Side-chain replacements in an antibody Fv against a bacterial quinol monooxygenase

The starting design was an antibody Fv that sat across a largely helical face of a bacterial quinol monooxygenase, its heavy chain (HC) reaching onto an adjoining loop and strand and its light chain (LC) covering a polar edge. Structures and changes in binding alike were computed, not measured in the lab.

Target: MAEGHLHTLVTLRAQPDRVEELRETLLGLFEATRAEPGSVSYHLWQNREDPTEFTFVEAWRDEDALAAHFETDHIQEALTRMPDLLAADMELRQYDFLA

Starting design: VH: EVKLEESGGGLVQPGGSMKLSCAASGFRTQLLTMDWVRQSPEKGLEWVAEIKIFLISGAIHYAESVKGRFTVSRDDSKSSVYLQMNSLRAEDTGIYYCSGWFNKYWGQGTLVTVSA VL: QVVLTQSPGIMSASPGEKVTITCSASSSVSIMYWFQQKPGTSPKLWIYSTSNLLSGVPARFRGSGSGTSYSLTISRMEAEDAATYYCQQRSKHPYTFGGGTKLEIK

In silico complex, binder last:
Amino acid sequence: MAEGHLHTLVTLRAQPDRVEELRETLLGLFEATRAEPGSVSYHLWQNREDPTEFTFVEAWRDEDALAAHFETDHIQEALTRMPDLLAADMELRQYDFLA
Amino acid sequence: EVKLEESGGGLVQPGGSMKLSCAASGFRTQLLTMDWVRQSPEKGLEWVAEIKIFLISGAIHYAESVKGRFTVSRDDSKSSVYLQMNSLRAEDTGIYYCSGWFNKYWGQGTLVTVSA
Amino acid sequence: QVVLTQSPGIMSASPGEKVTITCSASSSVSIMYWFQQKPGTSPKLWIYSTSNLLSGVPARFRGSGSGTSYSLTISRMEAEDAATYYCQQRSKHPYTFGGGTKLEIK
């Protein structure tokens, strides 16, 4: 399962007065994202010490699956709103599974 | 405030080359997607190219009419995206906009005129 | 490629009239985007994801549709609404725009 899959962390930081709106927007992505054929796992964490920070912990079948994810309507809709909600650039990091 | 500013347009002969620049401020080009869109009286708005900024897969797409002649690139240290245009044709004439975040943000445009 | 055909190409409306602009796609798309452009300015995103108004867009605007048939509606025309409106699909590469609808005030 983990071997051969693309693992990613996506970190987002809300503007201080937009934390609730960002959280709602991000949680709204789960049903559609988990229905994508290329989605292996999809989880969202919020930093306990900095509630403005959210991190998606994701696994995709391959790079094409991640690319397809960013072409979906639900992601395009969310990303259209993101500049109004975020305090900093989104960060996406890709990882090899080791253990 | 997000600002995009195009530069590098002007007059060029058919078969010539030109490089357009798009500088971003308040919005870093490594964040999301950037598009080049052109506009002419004959064709209206025409999407030209896209570069996915934070996807490491290097997702770059071109309109069929410009494939092989135009190349998009970026320089994250300057928060800039570029459009290298080669083998220019009269039908490439128009106002070239850079646009970001799925066309939410637009520059003012830079005019490219391809004429003998 | 998905061809978007807008109708009408040009129209006039009196203040207070209901305006409907249509966008027909050559094959099914999931959502539609709409842009407003006034002479001498860049296009402005107006409606995203078919029906969502961008912040600052007046509430008299509505977007609707699905599949191959989409529309932009102004419930009561105002002079400031005179502009050219474009639809766009981003469902399939190459992304495509409609040919535009020039809306004039009578």

Numbering is sequential along each chain, and residues without an HC or LC label belong to the target. HC L32, HC W101 and HC F102 gathered around L79, while HC F54 and HC L55 covered F70. Around this hydrophobic centre, HC K52 formed a salt bridge with E71 and HC K104 another with D84, and the light chain hydrogen-bonded to E71, D73, Q76 and E77. This design was the first reference, and each variant was built on, and compared with, the reference of the moment.

Bearing HC F54Y + LC N52D, the Fv was predicted to bind more strongly, and it became the reference. In CDR-H2, the phenylalanine had rested against F70 and L92; the tyrosine lay along L66, A67 and F70, with a backbone hydrogen bond to Q94, and its neighbours picked up E63. In CDR-L2, the aspartate traded a hydrogen bond to E77 for a close approach of like charges. Better seating of CDR-H2 seemed the likelier cause, though neither replacement was tested alone.

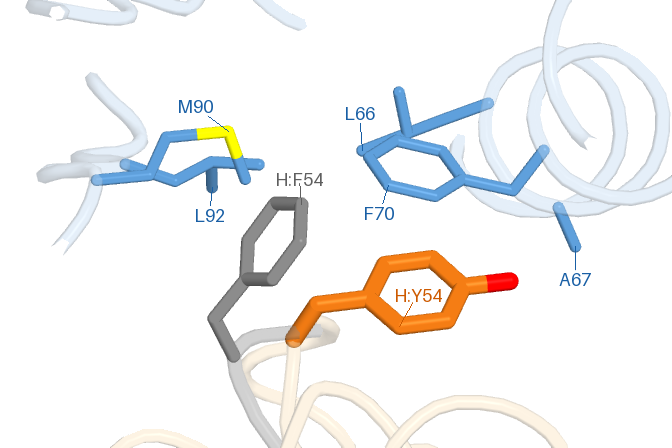
HC F54Y, with the old side chain gray, the new one orange, and target residues L66, A67, F70, M90 and L92 blue. These views use one predicted model apiece and draw its polar contacts as dashes; the text goes by what most predictions agree on, which may be fewer bonds.

Introducing HC T29N + HC I56P left predicted affinity about the same, so the reference stood. The asparagine in CDR-H1 lost the threonine's backbone hydrogen bond to D89, while the proline in CDR-H2 kept the isoleucine's contact with Q94 and added E63. A loss and a gain may have cancelled.

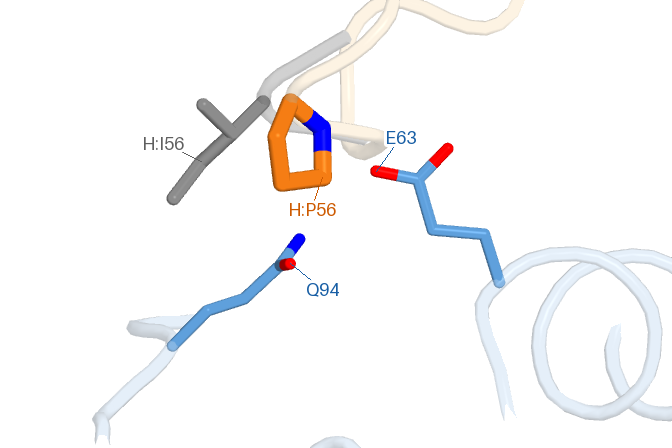
HC I56P beside target E63 and Q94.

Under LC Y95I, modelled binding was essentially unaffected, and the replacement was not kept. This CDR-L3 tyrosine only grazed E71 in the reference, and the isoleucine found no lasting partner, so there was apparently little to lose.

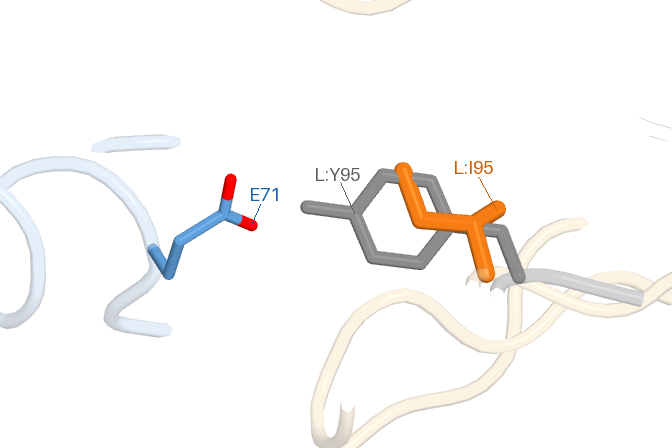
LC Y95I near target E71.

The HC L32R + HC F102L variant was predicted to bind far more weakly and was dropped. The CDR-H1 leucine had touched F70, L79 and M90, and the CDR-H3 phenylalanine F70, Q76 and L79. The variant could not be placed reliably, leaving its contacts unknown, but either burying a charge in that greasy patch or removing the ring could have been costly.

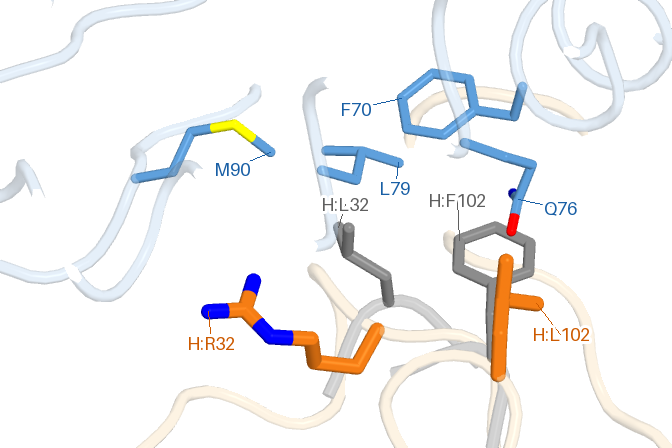
HC L32R + HC F102L laid onto the earlier pose, with target F70, Q76, L79 and M90.

Relative to the reference, HC I56L + LC Y48H made the computed interaction far weaker, and neither was retained. The isoleucine had leaned on Q94, and the framework tyrosine on E77 and T80. No convincing arrangement emerged for the new complex. The smaller, more polar histidine may have covered the helix poorly, though the leucine could not be excused.

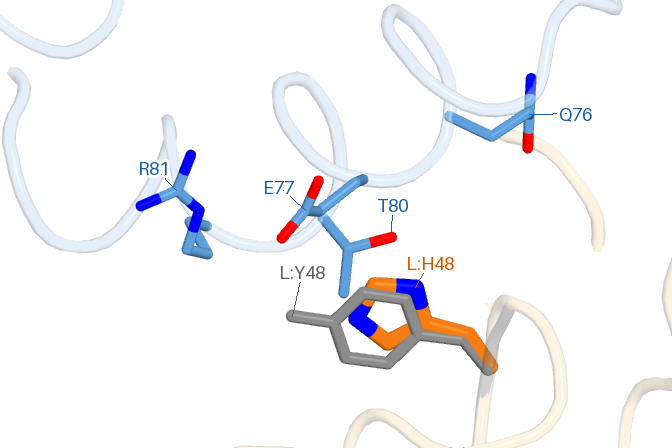
LC Y48H laid onto the earlier pose, with target Q76, E77, T80 and R81.

With HC Y54R + LC Y95L, predicted binding held about steady, and the reference stayed. The arginine gave up the tyrosine's contacts with L66, A67, F70 and Q94, and the leucine lost a marginal touch on E71. The Fv shifted, bringing CDR-H1 against A87, A88 and D89 while HC L32 left F70 and M90. That may have compensated, but the contacts did not fully explain the tolerance.

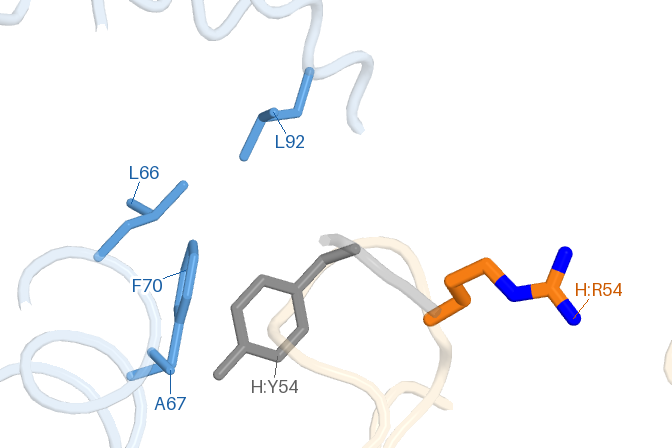
HC Y54R with target L66, A67, F70 and L92.

Carrying HC R28N + HC L31F, the Fv was expected to bind far less strongly and was set aside. In CDR-H1, the arginine had lain against P83 and L86 and hydrogen-bonded to the P83 backbone, whereas the leucine had no persistent contact. Lost reach or added bulk could have been responsible, but the variant's placement was too uncertain to tell.

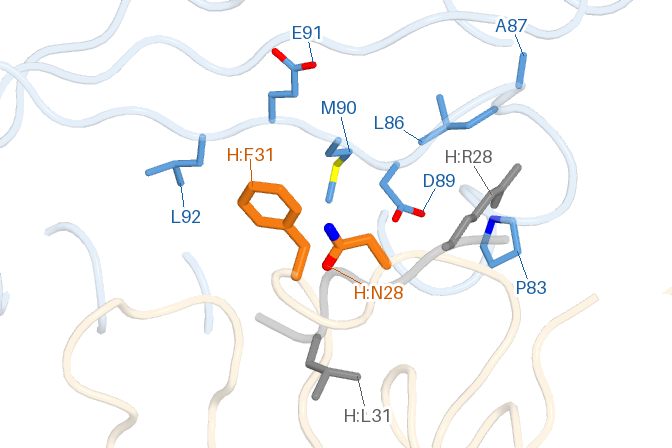
HC R28N + HC L31F with target P83, L86, A87 and D89 through L92.

Introducing HC I56Y + HC Y105M sharply lowered predicted affinity, and both were discarded. The isoleucine had contacted Q94, while the CDR-H3 tyrosine only brushed P83. Such modest contacts hardly explained the loss, and without a dependable model, crowding by the new ring in CDR-H2 remained a guess.

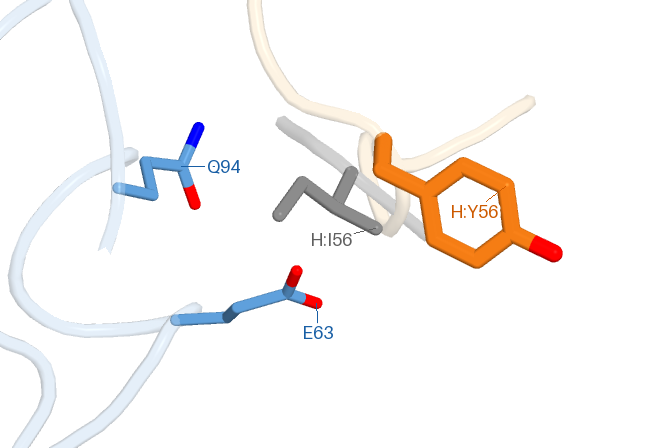
HC I56Y laid onto the earlier pose, with target E63 and Q94.

Under HC F102P, computed binding was far worse, leaving the reference unchanged. The Fv no longer settled into a well-defined position. Proline removed the ring that had covered F70, Q76 and L79, and it also restricts the backbone, so lost packing and a distorted CDR-H3 were both plausible.

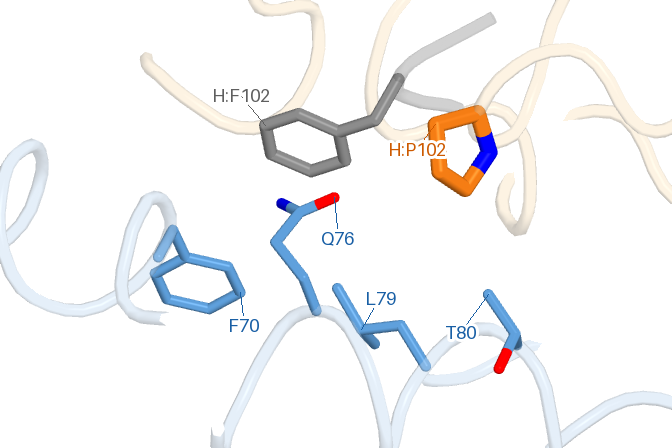
HC F102P with target F70, Q76, L79 and T80.

The HC K104Y variant was predicted to bind more strongly and became the reference. By this stage the CDR-H3 lysine lacked its original salt bridge, touching P83 and hydrogen-bonding to the T80 backbone. The tyrosine packed against P83 and D84 and hydrogen-bonded to D84, while HC W101 gained T80 and M82. Some contacts elsewhere lapsed, but a ring with a polar tip apparently suited a proline next to a carboxylate.

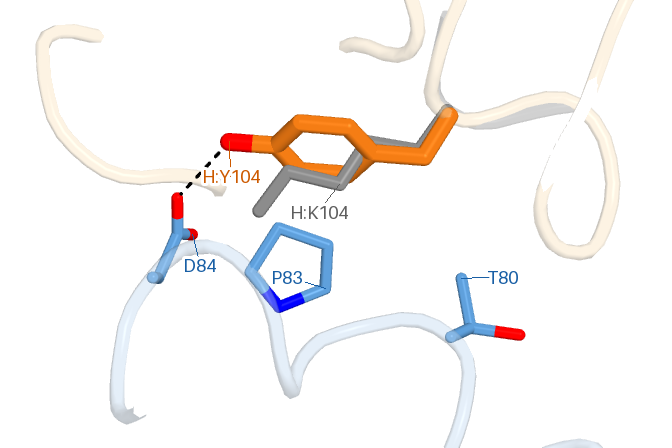
HC K104Y with target T80, P83 and D84, the old binder laid onto the new pose.

Against this reference, HC Y105L + LC H93D weakened the modelled interaction and was not adopted. The tyrosine had rested on P83 and the CDR-L3 histidine had just reached E71; neither successor held a contact. HC Y104 also lost D84, suggesting that its neighbour had helped position it, and the aspartate may have been repelled by E71.

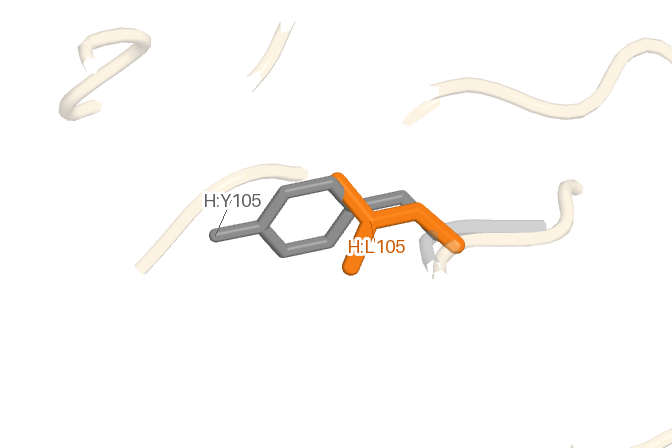
HC Y105L, the old binder laid onto the new pose, with no target residue close enough to draw.

With HC F102I + LC Y48L, predicted binding deteriorated severely, and the reference stood. The phenylalanine had contacted Q76 and L79, and the tyrosine had packed against and hydrogen-bonded to R81. Both aliphatic replacements touched T80 instead. A new salt bridge from LC D52 to R81 apparently could not make up for the missing rings.

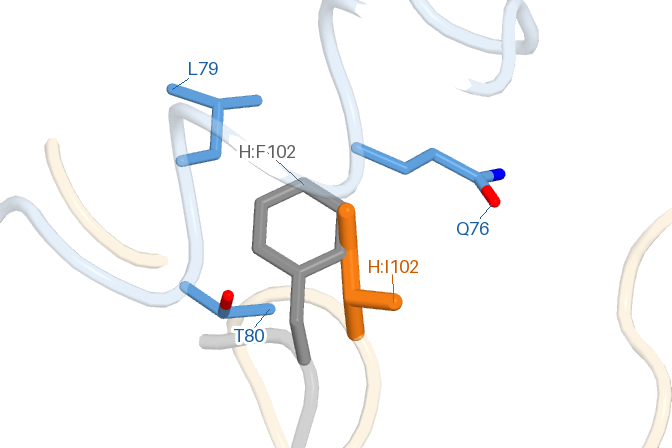
HC F102I with target Q76, L79 and T80.

Bearing HC Y104K + LC L54A, the Fv was computed to bind less strongly and was not carried forward. The restored lysine kept P83 but lost D84, and the CDR-L2 alanine gave up the leucine's faint contact with D84. This agreed with the earlier gain from tyrosine alone, although the alanine may have contributed.

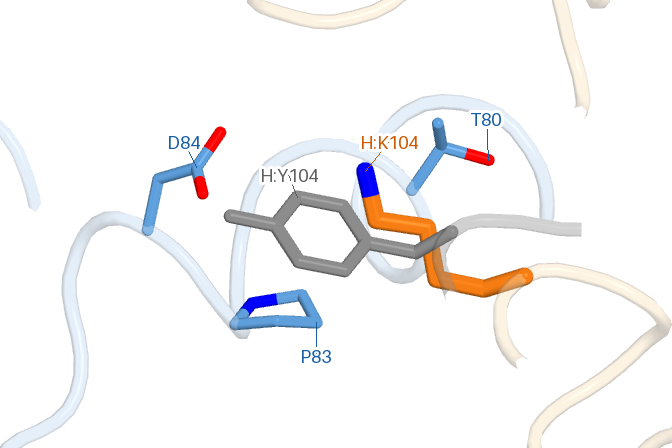
HC Y104K with target T80, P83 and D84.

Introducing HC K52A + LC Y48D greatly lowered expected affinity, and neither was kept. Alanine could not supply the CDR-H2 lysine's salt bridge to E71, and aspartate replaced the ring on R81 with a short acid near E77. Either could have hurt, but there was no trustworthy placement from which to read new contacts.

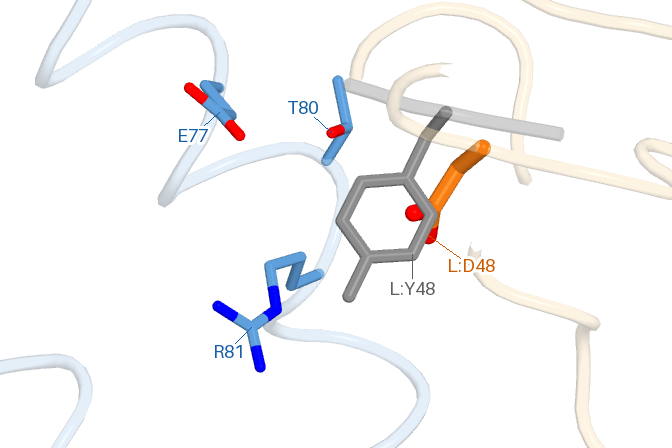
LC Y48D with target E77, T80 and R81.

Under HC I56P + LC I31Q, predicted binding was far better, and this variant became the reference. The isoleucine in CDR-H2 had by now lost steady contact, whereas the proline met L6, E63 and Q94. In CDR-L1, the glutamine lay against D73 where isoleucine had touched E77. HC F102 regained F70 and LC H93 hydrogen-bonded to E71, though HC Y104 lost its bond to D84. The same proline had brought no net gain alongside HC T29N, so the benefit may have come from the glutamine, from keeping HC T29, or from the changed background.

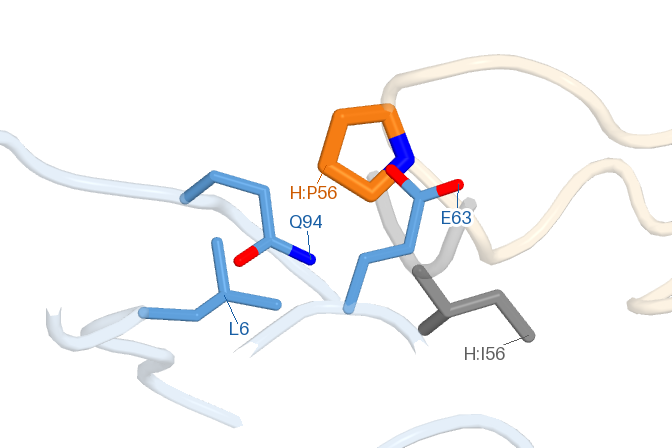
HC I56P with target L6, E63 and Q94, the old binder laid onto the new pose.

That design was the best overall, carrying HC F54Y + HC I56P + HC K104Y + LC I31Q + LC N52D. It was predicted to bind far better than the start, with a confidently modelled interface.

Final design: VH: EVKLEESGGGLVQPGGSMKLSCAASGFRTQLLTMDWVRQSPEKGLEWVAEIKIYLPSGAIHYAESVKGRFTVSRDDSKSSVYLQMNSLRAEDTGIYYCSGWFNYYWGQGTLVTVSA VL: QVVLTQSPGIMSASPGEKVTITCSASSSVSQMYWFQQKPGTSPKLWIYSTSDLLSGVPARFRGSGSGTSYSLTISRMEAEDAATYYCQQRSKHPYTFGGGTKLEIK

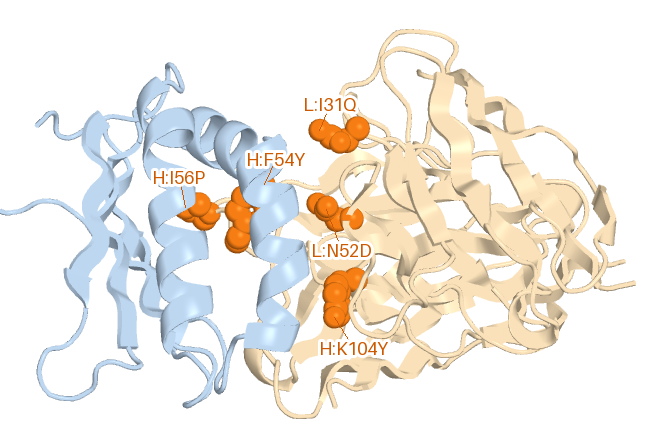
The final complex, with the target pale blue, the binder pale orange and side chains that differ from the start as orange spheres.

Taken together, the predictions favored a hydrophobic, largely aromatic centre, with HC L32, HC W101 and HC F102 covering F70, L79, M82 and M90. Beside it, tyrosine did better than lysine at HC 104, joining HC Y105 on P83, while LC Y48 covered E77, T80 and R81. In CDR-H2, the favored design set HC Y54 and HC L55 along the helix and a compact proline at HC 56, although the ring at HC 54 was dispensable in a shifted pose. The acidic rim was met by basic or polar partners: HC K52 and LC H93 at E71, LC S30 and LC Q31 at D73, HC S57 at E63 and HC T29 at D89. LC 95 tolerated aliphatic side chains.

The clearest thing to avoid was proline at HC 102. Every other variant that replaced HC F102 or LC Y48 was also predicted to be far worse, as were those with a charge at HC 32, leucine or tyrosine at HC 56, or the loss of HC R28 or HC K52, but those warnings all rested on paired replacements.